The target is the DUF3783 domain-containing protein from a Lachnospiraceae bacterium, possibly one domain of it: MQLSSPAPFAMLYHLGNQDPYGHEIRQALRKLDISIRTLHEEDLERSVGSLCGLESSVGSLCGPESPVTPGPLTPSCTDLSGRSPAPDFPFLLMAFFPENLLDQLLHAMKEASIRIPYKAVLTKTNCTYRLRKLMEEVKSEHDTING
The starting binder is an antibody Fv, heavy chain then light chain: VH: EVQLVQSGPELKKPGASVKVSCKASGYTFTGYQINWVRQAPGQGLEWMGWIQVGTSELTYADDFKGRFVFSLDTSVSTAYLQISSLKAEDTAVYYCERRNLERNWGQGTLVTVSS VL: DIQVTQSPSSLSASVGDRVTITCITSTDDGSVVNWYQQKPGKVPKLLISGTDTLQPGVPSRFSGSGSGTDFTLTISSLQPEDVATYYCLQLGDDLYTFGQGTKVEIK

Folding the sequences together gives this model.
């Protein structure tokens, strides 16, 4: 069964004014007419699928359908003193990109010398992950290969 | 050919509601976002917000939070703008616009609110 | 709250003149702008996307440029059919914002 994909959009974590590439990645995305959503520390415990607007993923990690919980699903990590600190590195999550659009973005990033090493696309597998888990696995994998 | 065909003009009294339709054809409806744009008579363009058809996620600009509601019926490839508790200042042409590549516009729907 | 200011609000120029319209955004967040032309009673027509990308079928006398908070639409040689109101649209993350428009007339 093939289903139509939603319109593509990108989610940016720690790619604001403090990051040297925050403006450049936004320009590249906007020139390609790709929607942008800024991710925050309170999103870290949400599933990747729920962040992308997939109803079946909210609270159920992209599993069987359950009541959708609107808005932020978890308290801020700062309310859980002594737990793992929030990731402090930039991250780019790309949802519903057609293959040609992904290639165009990667090409534009290369042409503009935009360096965002930690990035991922939404998949059926990772849509059930919490955002924190996805980010940490991508960083670990990247650092192992390039380390 | 991509087309966005909007419903016809509406004449309403203050306090009533209106629902403007925007029927899409010539493309895969769920693969795009729909923007809504307002233009009061003799005035400039105002971006009202967007709805992502495939997920039903949406955003309203600050001035349009409350009485303005975007919705969809994907079975007939149609986006809707509903305005409740109409006021005289809601008198305007309302456009739907397909986001991405070509930026196709509907022809606009004049809503007139008059006693 | 993002604001977009176009200048001038209106202008009058002769055929053949170079016309420049400026769009200033209130924030520098990696914005790009789209430029639209609207003639009376017509739907807006996209001229320039992504700050500087000329749309198919748009005459080459139109060009866009800018970065940061300052963006410009240029008509290198004004023609009678260019009489219109021009709008910039600032593309943000979740929100877009139109400038107030610039009315261009022939002297």
């Amino acid at each position: 069964m093939q289903l139509s994909s939603p319109a593509p959009f990108a989610m940016l974590y720690h790619l604001g004014n403090q990051d040297p590439y925050g403006h450049e990645i936004r320009q590249a995305l906007r020139k390609l007419d790709i929607s942008i959503r800024t991710l925050h520390e309170e999103d870290l415990e949400r599933s990747v699928g729920s962040l992308c607007g997939l109803e079946s993923s909210v609270g159920s990690l992209c599993g069987p359908e359950s009541p959708v919980t609107p808005g932020p699903l978890t308290p801020s990590c700062t309310d859980l003193s002594g737990r793992s600190p929030a990731p402090d590195f930039p991250f780019l999550l790309m949802a519903f990109f057609p293959e040609n659009l992904l290639d165009q973005l990667l090409h534009a990033m290369k042409e503009a010398s935009i360096r965002i090493p930690y990035k991922a696309v939404l998949t059926k597998t990772n849509c059930t992950y919490r955002l924190r888990k996805l980010m940490e696995e991508v960083k670990s994998e990247h650092d192992t290969i390039n380390g | 050919e991509v087309q966005l065909v909007q419903s016809g003009p509406e004449l309403k009294k203050p306090g009533a509601s209106v629902k403007v339709s925007c029927k899409a054809s010539g493309y895969t409806f769920t693969g795009y976002q729909i923007n809504w744009v307002r233009q009061a008579p003799g005035q400039g363009l105002e971006w009202m917000g967007w709805i992502q058809v495939g997920t039903s996620e949406l955003t309203y600009a600050d001035d349009f939070k409350g009485r303005f509601v975007f919705s969809l019926d994907t079975s007939v490839s149609t986006a809707y703008l509903q305005i409740s508790s109409l006021k005289a200042e809601d008198t305007a042409v309302y456009y739907c616009e397909r986001r991405n590549l070509e930026r196709n516009w509907g022809q606009g729907t004049l809503v007139t609110v008059s006693s | 709250d993002i604001q977009v200011t176009q200048s001038p609000s209106s202008l009058s120029a002769s055929v053949g003149d170079r016309v420049t319209i400026t769009c200033i955004t209130s924030t520098d967040d990696g914005s790009v702008v789209n430029w639209y032309q609207q003639k009376p009673g017509k739907v807006p027509k996209l001229l320039i996307s992504g700050t500087d990308t000329l749309q198919p079928g748009v005459p080459s006398r139109f060009s866009g440029s800018g970065s940061g908070t300052d963006f410009t639409l240029t008509i290198s040689s004004l023609q009678p059919e260019d009489v219109a109101t021009y709008y910039c649209l600032q593309l943000g993350d979740d929100l877009y914002t139109f400038g107030q428009g610039t009315k261009v007339e022939i002297k």

Binder residues carry the prefix H: or L:, target residues carry none, and numbering runs sequentially along each chain. Every structure and every binding outcome here is a computed estimate drawn from predicted interfaces; nothing has been measured.

The site combines a loop, Ser4 to Pro8, with a helix rich in positive charge (Arg26, Arg30, Lys31), the turn at Asp33 to Ser35, and a strand carrying Ile36 and Arg37. In the starting model the heavy chain covers the loop and the turn. H:Arg99 and H:Arg103 form salt bridges with Asp33, and H:Glu57 pairs with Arg37. The light chain sits on the helix, where L:Asp29 and L:Asp93 pair with Arg30, L:Asp93 also reaches Arg26, and L:Asp52 pairs with Lys31.

Trial 1 is L:Gly30→Ser plus L:Gly92→His. L:Gly30, in CDR-L1, gives Arg30 a backbone hydrogen bond; L:Gly92, in CDR-L3, only grazes the same arginine. Scoring of the pair against the target places it far below the incumbent, which stands. The model no longer settles on a reliable binding arrangement, so there are no new contacts to read. Possibly the added side chains lack room so close to the helix.

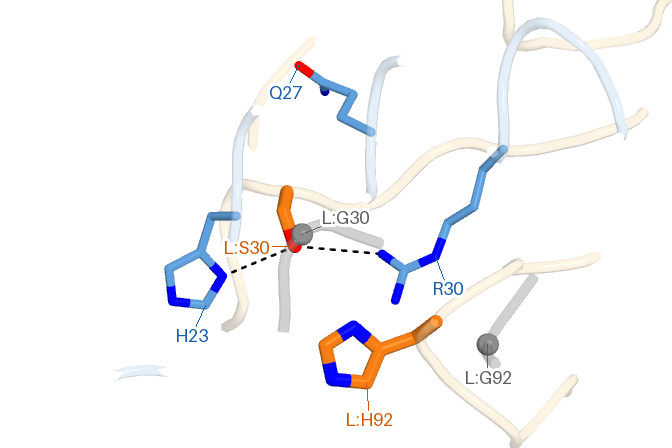
Close-up of L:Gly30→Ser and L:Gly92→His near His23, Gln27 and Arg30, with the old side chain in gray, the new one in orange and the target's residues in blue. These views use one predicted model apiece and draw its polar contacts as dashes; the text goes by what most predictions agree on, which may be fewer bonds.

Trial 2 is H:Thr30→Gly plus L:Gly92→Ala. H:Thr30, in CDR-H1, rests against Ser4, while L:Gly92 lightly touches Arg30. Introduced into this binder, the pair is a predicted setback for binding, and the incumbent stays. H:Gly30 has only slight contact with Leu3 and Ser5, and L:Ala92 touches Arg30 no more than glycine did. H:Arg99 loses its hydrogen bond to Ser35, and L:Asp93 its packing on Ile36. Losing the threonine side chain may contribute, but the two substitutions are not separated.

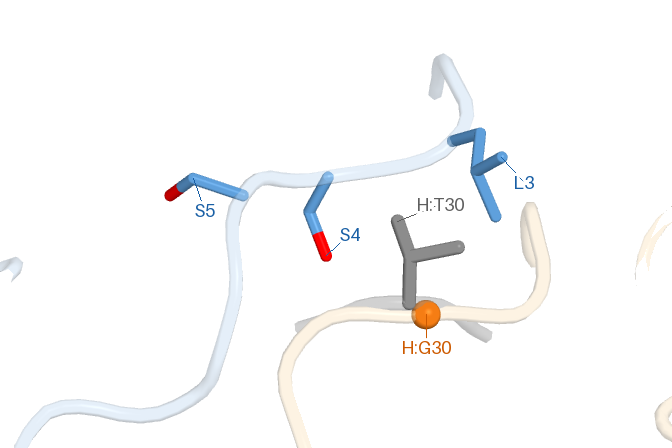
Close-up of H:Thr30→Gly near Leu3, Ser4 and Ser5.

Trial 3 is H:Glu57→Asp plus L:Asp29→Trp. H:Glu57, in CDR-H2, forms a salt bridge with Arg37; L:Asp29, in CDR-L1, holds Arg30 by both a backbone hydrogen bond and a salt bridge. The modelled outcome of the set is that it underperforms the incumbent, which is kept. H:Asp57 preserves its salt bridge. L:Trp29 spreads over Gly16, Asn17, Gly22, His23 and Arg26 and keeps the backbone bond, but has no charge to offer Arg30. That lost charge pairing is a plausible cost, one the wider contact does not seem to repay.

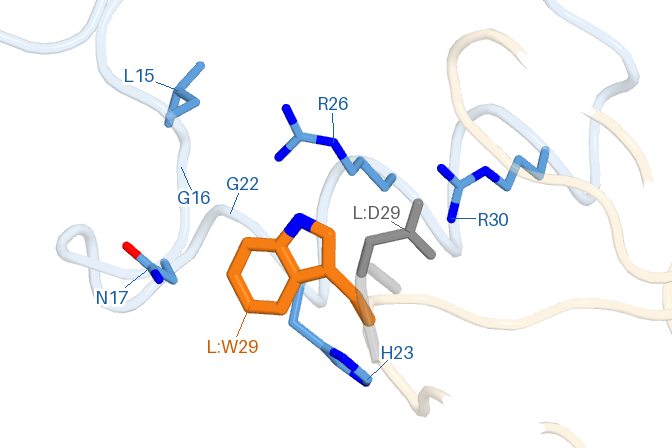
Close-up of L:Asp29→Trp near Leu15, Gly16, Asn17, Gly22, His23, Arg26 and Arg30.

Trial 4 is L:Gly30→Pro plus L:Asp52→Glu plus L:Leu91→Phe. L:Gly30 and L:Leu91 both give Arg30 backbone hydrogen bonds, L:Leu91 also packs on it, and L:Asp52, in CDR-L2, pairs with Lys31. The binder with all three is predicted to be a much weaker hit than the incumbent, which remains. No dependable pose emerges. L:Glu52 keeps the negative charge, so bulk at the other two positions is the likelier problem, though nothing here isolates it.

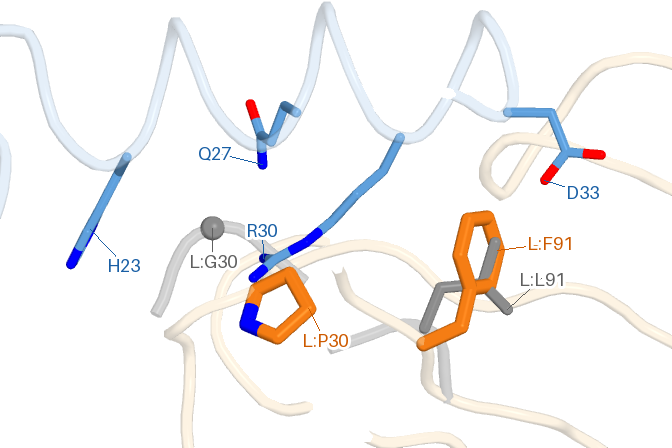
Close-up of L:Gly30→Pro and L:Leu91→Phe, laid onto the earlier design's pose, near His23, Gln27, Arg30 and Asp33.

Trial 5 is H:Gly31→Arg plus H:Arg103→Met plus L:Gly30→Pro. H:Gly31, in CDR-H1, brushes Ser5, Pro6 and Ala7; H:Arg103, in CDR-H3, forms a salt bridge with Asp33; L:Gly30 has its backbone bond to Arg30. Scoring of the set places it far below the incumbent, which is unchanged. Again the predicted complex is too uncertain to interpret. Methionine cannot replace arginine's charge opposite Asp33, which may be part of the loss, but all three changes are confounded.

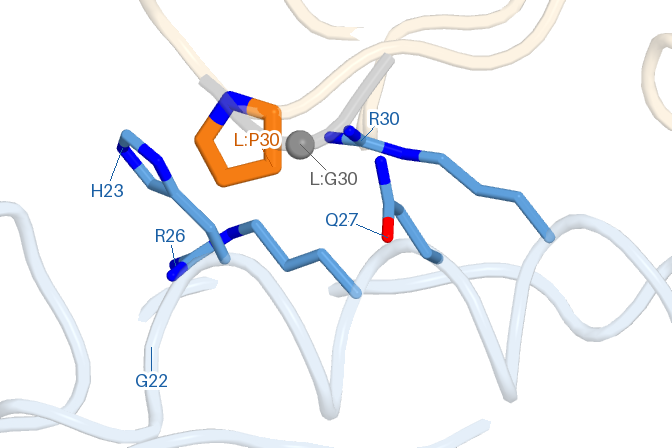
Close-up of L:Gly30→Pro, laid onto the earlier design's pose, near Gly22, His23, Arg26, Gln27 and Arg30.

Trial 6 is H:Arg99→Leu plus H:Arg103→Glu. Both arginines pair with Asp33, and H:Arg99 also packs there and hydrogen-bonds to Ser35. Introduced together, they are expected to be a severe setback for binding, and the incumbent stands. The interface is not reliably placed. The substitutions remove both positive charges facing Asp33 and add a negative one, so electrostatic repulsion is a reasonable inference.

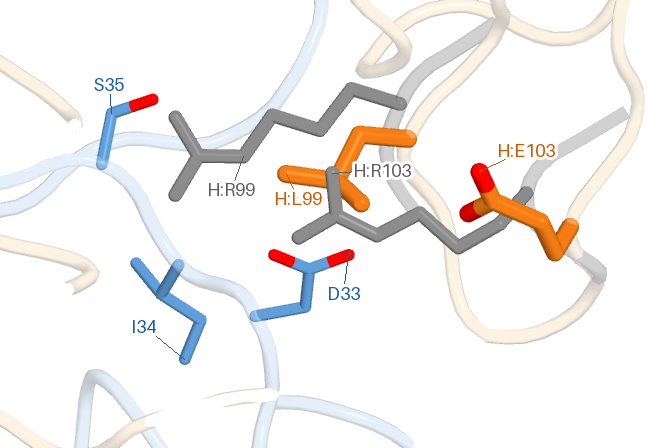
Close-up of H:Arg99→Leu and H:Arg103→Glu, laid onto the earlier design's pose, near Asp33, Ile34 and Ser35.

Trial 7 is L:Gly30→Asp plus L:Gly92→Arg. The first glycine makes the backbone bond to Arg30, and the second just touches that residue. By computed ranking, the pair underperforms the incumbent by a wide margin, so nothing is carried forward. No trustworthy pose is left. L:Arg92 would bring positive charge towards an already positive helix. L:Asp30 has the complementary charge yet does not rescue the pair, which fits a shortage of space at position 30.

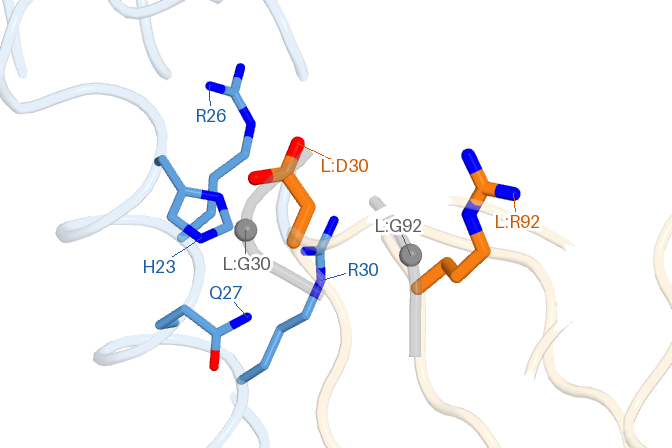
Close-up of L:Gly30→Asp and L:Gly92→Arg near His23, Arg26, Gln27 and Arg30.

Trial 8 is H:Arg103→His plus L:Ser31→Tyr. H:Arg103 has its salt bridge with Asp33; L:Ser31, in CDR-L1, makes marginal contact with Gln27 and Arg30. The binder with both is a weaker predicted hit than the incumbent, which is retained. H:His103 keeps a hydrogen bond to Asp33 but not the salt bridge, and H:Arg99 loses its bond to Ser35. L:Tyr31 now packs on Arg30. The weaker charge pairing at Asp33 may outweigh that aromatic contact.

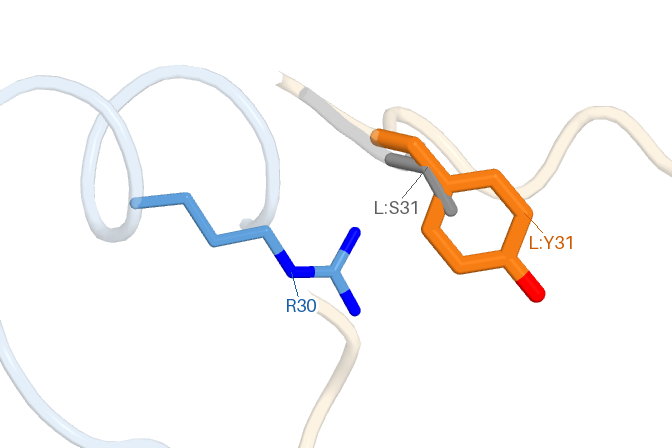
Close-up of L:Ser31→Tyr near Arg30.

Trial 9 is H:Thr30→Tyr plus H:Gly54→Glu. H:Thr30 packs on Ser4, and H:Gly54, in CDR-H2, skims Pro6. Scoring of the pair places it below the incumbent, which holds. H:Tyr30 makes only light contact with Ser4 and Ser5. H:Glu54 packs on Pro6, but H:Thr55 loses its own packing there and H:Gln52 loses its contacts with Ala7. The larger side chains may be displacing neighbors that already fit the loop.

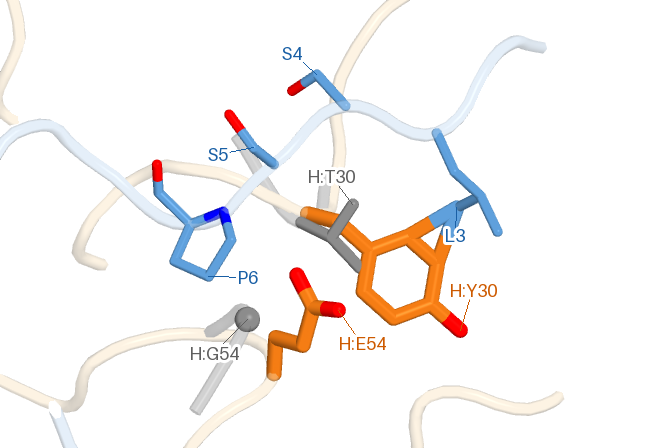
Close-up of H:Thr30→Tyr and H:Gly54→Glu near Leu3, Ser4, Ser5 and Pro6.

Trial 10 is H:Tyr32→Ile plus H:Arg99→Lys plus H:Arg103→His. H:Tyr32 lightly touches Ala7, and the two arginines pair with Asp33, H:Arg99 also bonding to Ser35. Introduced into this binder, the set is a large predicted setback, and the incumbent stays. H:Lys99 keeps a salt bridge with Asp33 but loses the bond to Ser35, H:His103 hardly meets Asp33, and H:Ile32 has no steady contact. One remaining charge pair seems a poor substitute for two.

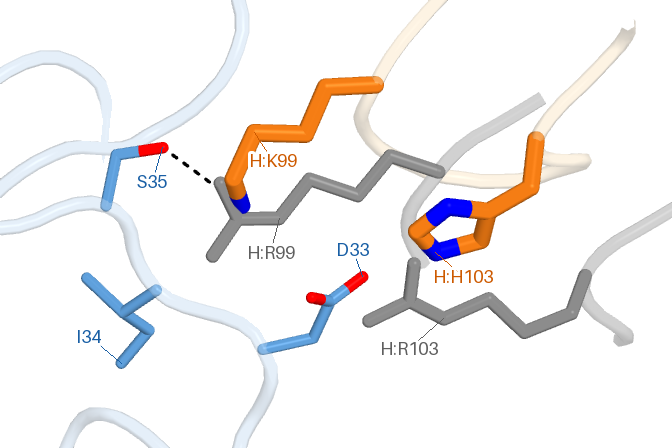
Close-up of H:Arg99→Lys and H:Arg103→His near Asp33, Ile34 and Ser35.

Trial 11 is H:Gln52→Asn plus H:Asn100→Ser. H:Gln52, in CDR-H2, packs on Ala7 and its side chain bonds to that residue's backbone; H:Asn100, in CDR-H3, gives Asp33 a backbone hydrogen bond. The pair is predicted to outperform the incumbent, and both substitutions are carried forward. H:Asn52 only grazes Pro6, Ala7 and Phe9, while H:Ser100 keeps the backbone bond. H:Leu101 now packs on Leu32, and L:Val32 on Lys31. The contacts at the changed positions do not explain the gain.

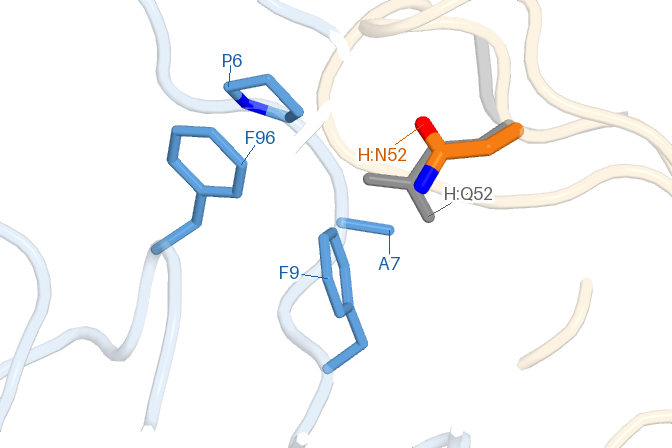
Close-up of H:Gln52→Asn near Pro6, Ala7, Phe9 and Phe96.

Trial 12 is H:Gly31→Ser plus H:Glu57→Met. H:Gly31 lies lightly along Ser5 to Pro8, and H:Glu57 holds Arg37 by a salt bridge. The binder with both is a stronger predicted hit than the incumbent, so both join it. H:Ser31 bonds through its side chain to the backbone of Ser5 and through its own backbone to that of Ala7. H:Met57 gives up the charge pair but packs on Phe9, Arg37, Cys52 and Gly53. A flexible, nonpolar side chain plausibly suits that largely uncharged patch, though the two effects are not separated.

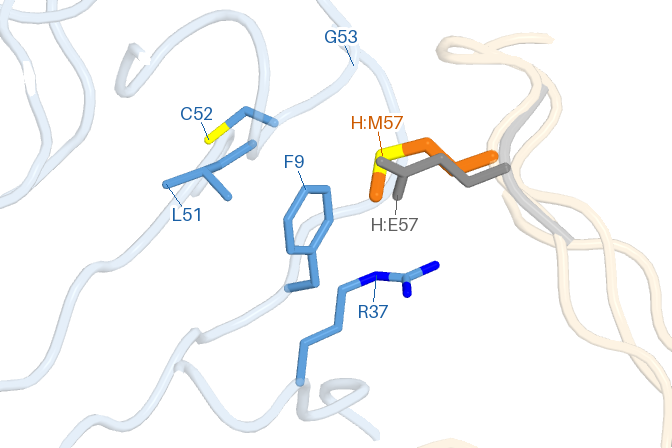
Close-up of H:Glu57→Met near Phe9, Arg37, Leu51, Cys52 and Gly53.

Trial 13 is L:Asp29→Asn plus L:Asp94→Glu. L:Asp29 has its backbone bond and salt bridge to Arg30; L:Asp94, in CDR-L3, barely reaches Ile36. Scoring of the pair places it about level with the incumbent, which is kept. L:Asn29 retains the backbone bond without the salt bridge, while L:Glu94 packs on Arg37 and pairs with it. One charge pair lost and one gained may roughly cancel.

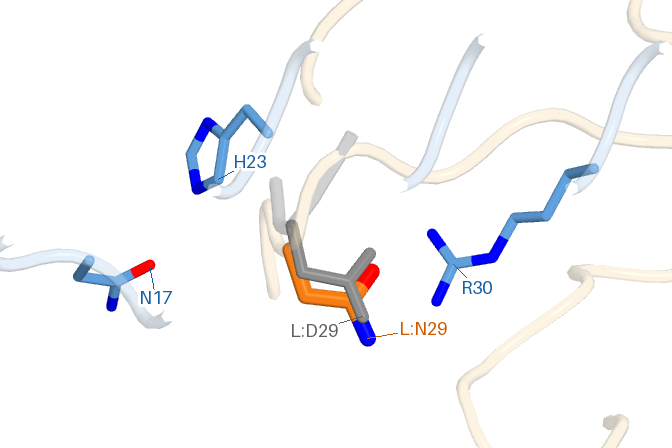
Close-up of L:Asp29→Asn near Asn17, His23 and Arg30.

Trial 14 is H:Gln33→Glu plus H:Ile34→Met plus L:Tyr96→Asp. H:Gln33, in CDR-H1, hydrogen-bonds to Ser35; H:Ile34 has no steady target contact; L:Tyr96, in CDR-L3, just touches Asp33. Introduced together, they are a predicted improvement for binding, and all three are carried forward. H:Glu33 keeps the bond to Ser35 and packs on Ala7. Neither H:Met34 nor L:Asp96 contacts the target steadily. The added packing may help, but the contacts cannot apportion the gain.

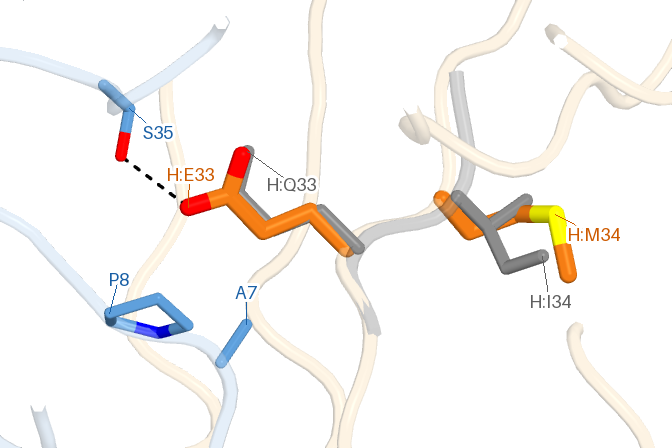
Close-up of H:Gln33→Glu and H:Ile34→Met near Ala7, Pro8 and Ser35.

Trial 15 is L:Asp29→Asn plus L:Asp94→Glu, the pair from trial 13 placed on the newer incumbent. L:Asp29 still holds Arg30 in both ways, but L:Asp94 now has a salt bridge with Arg37. The pair is computed to match the incumbent, more or less, and is not adopted. L:Asn29 again keeps only the backbone bond. L:Glu94 retains the salt bridge, packs on Arg37 and adds a backbone bond with Ile36, which may offset the charge lost at position 29.

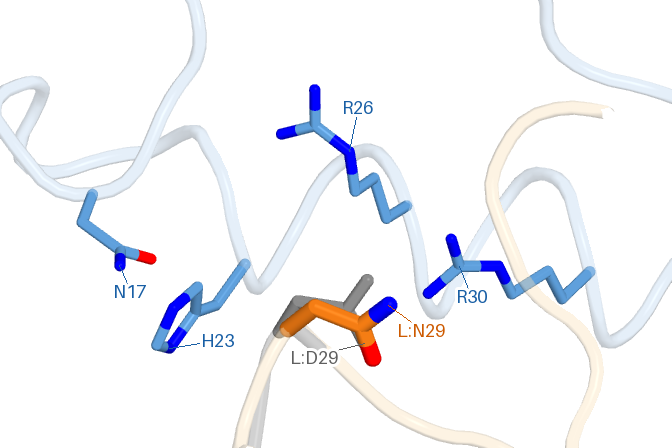
Close-up of L:Asp29→Asn near Asn17, His23, Arg26 and Arg30.

The overall best is therefore the trial 14 design, predicted to be far better than the start. It carries H:Gly31→Ser, H:Gln33→Glu, H:Ile34→Met, H:Gln52→Asn, H:Glu57→Met, H:Asn100→Ser and L:Tyr96→Asp: VH: EVQLVQSGPELKKPGASVKVSCKASGYTFTSYEMNWVRQAPGQGLEWMGWINVGTSMLTYADDFKGRFVFSLDTSVSTAYLQISSLKAEDTAVYYCERRSLERNWGQGTLVTVSS VL: DIQVTQSPSSLSASVGDRVTITCITSTDDGSVVNWYQQKPGKVPKLLISGTDTLQPGVPSRFSGSGSGTDFTLTISSLQPEDVATYYCLQLGDDLDTFGQGTKVEIK

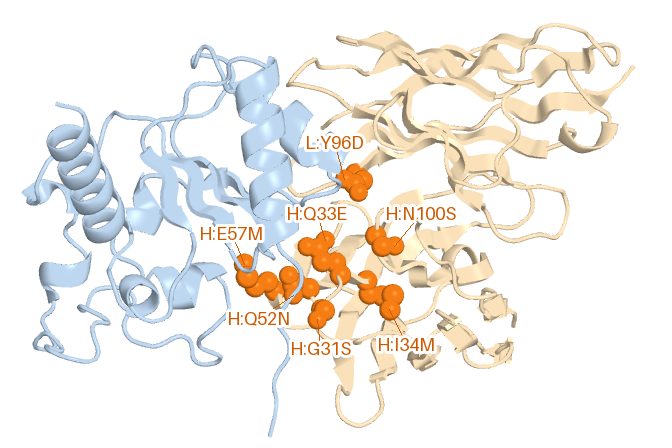
The whole final complex, with the target in pale blue, the binder in pale orange and the side chains that differ from the start as orange spheres.

For this target, the predictions favor matching charge at two places. Asp33 wants positive side chains: H:Arg99 and H:Arg103 both pair with it, and every set that altered either one fell, though always with other changes aboard. The basic helix wants acids, supplied by L:Asp29, L:Asp52 and L:Asp93. Of these, L:Asp29 tolerates asparagine when L:Glu94 accompanies it, while the set with tryptophan there lost ground.

Where the light chain meets Arg30, the predictions favor staying small. Serine, proline and aspartate at L:Gly30 all came with large losses, and no replacement at L:Gly92 helped, but none of these was tested alone. On the Ser4 to Pro8 loop, small polar side chains look suitable: H:Thr30 was not bettered by glycine or tyrosine, and H:Ser31 arrived with a gain whereas arginine there came with a loss. Beside Phe9, Cys52 and Gly53, the flexible, nonpolar H:Met57 is favored over an acid, with the reservation that it came together with H:Ser31.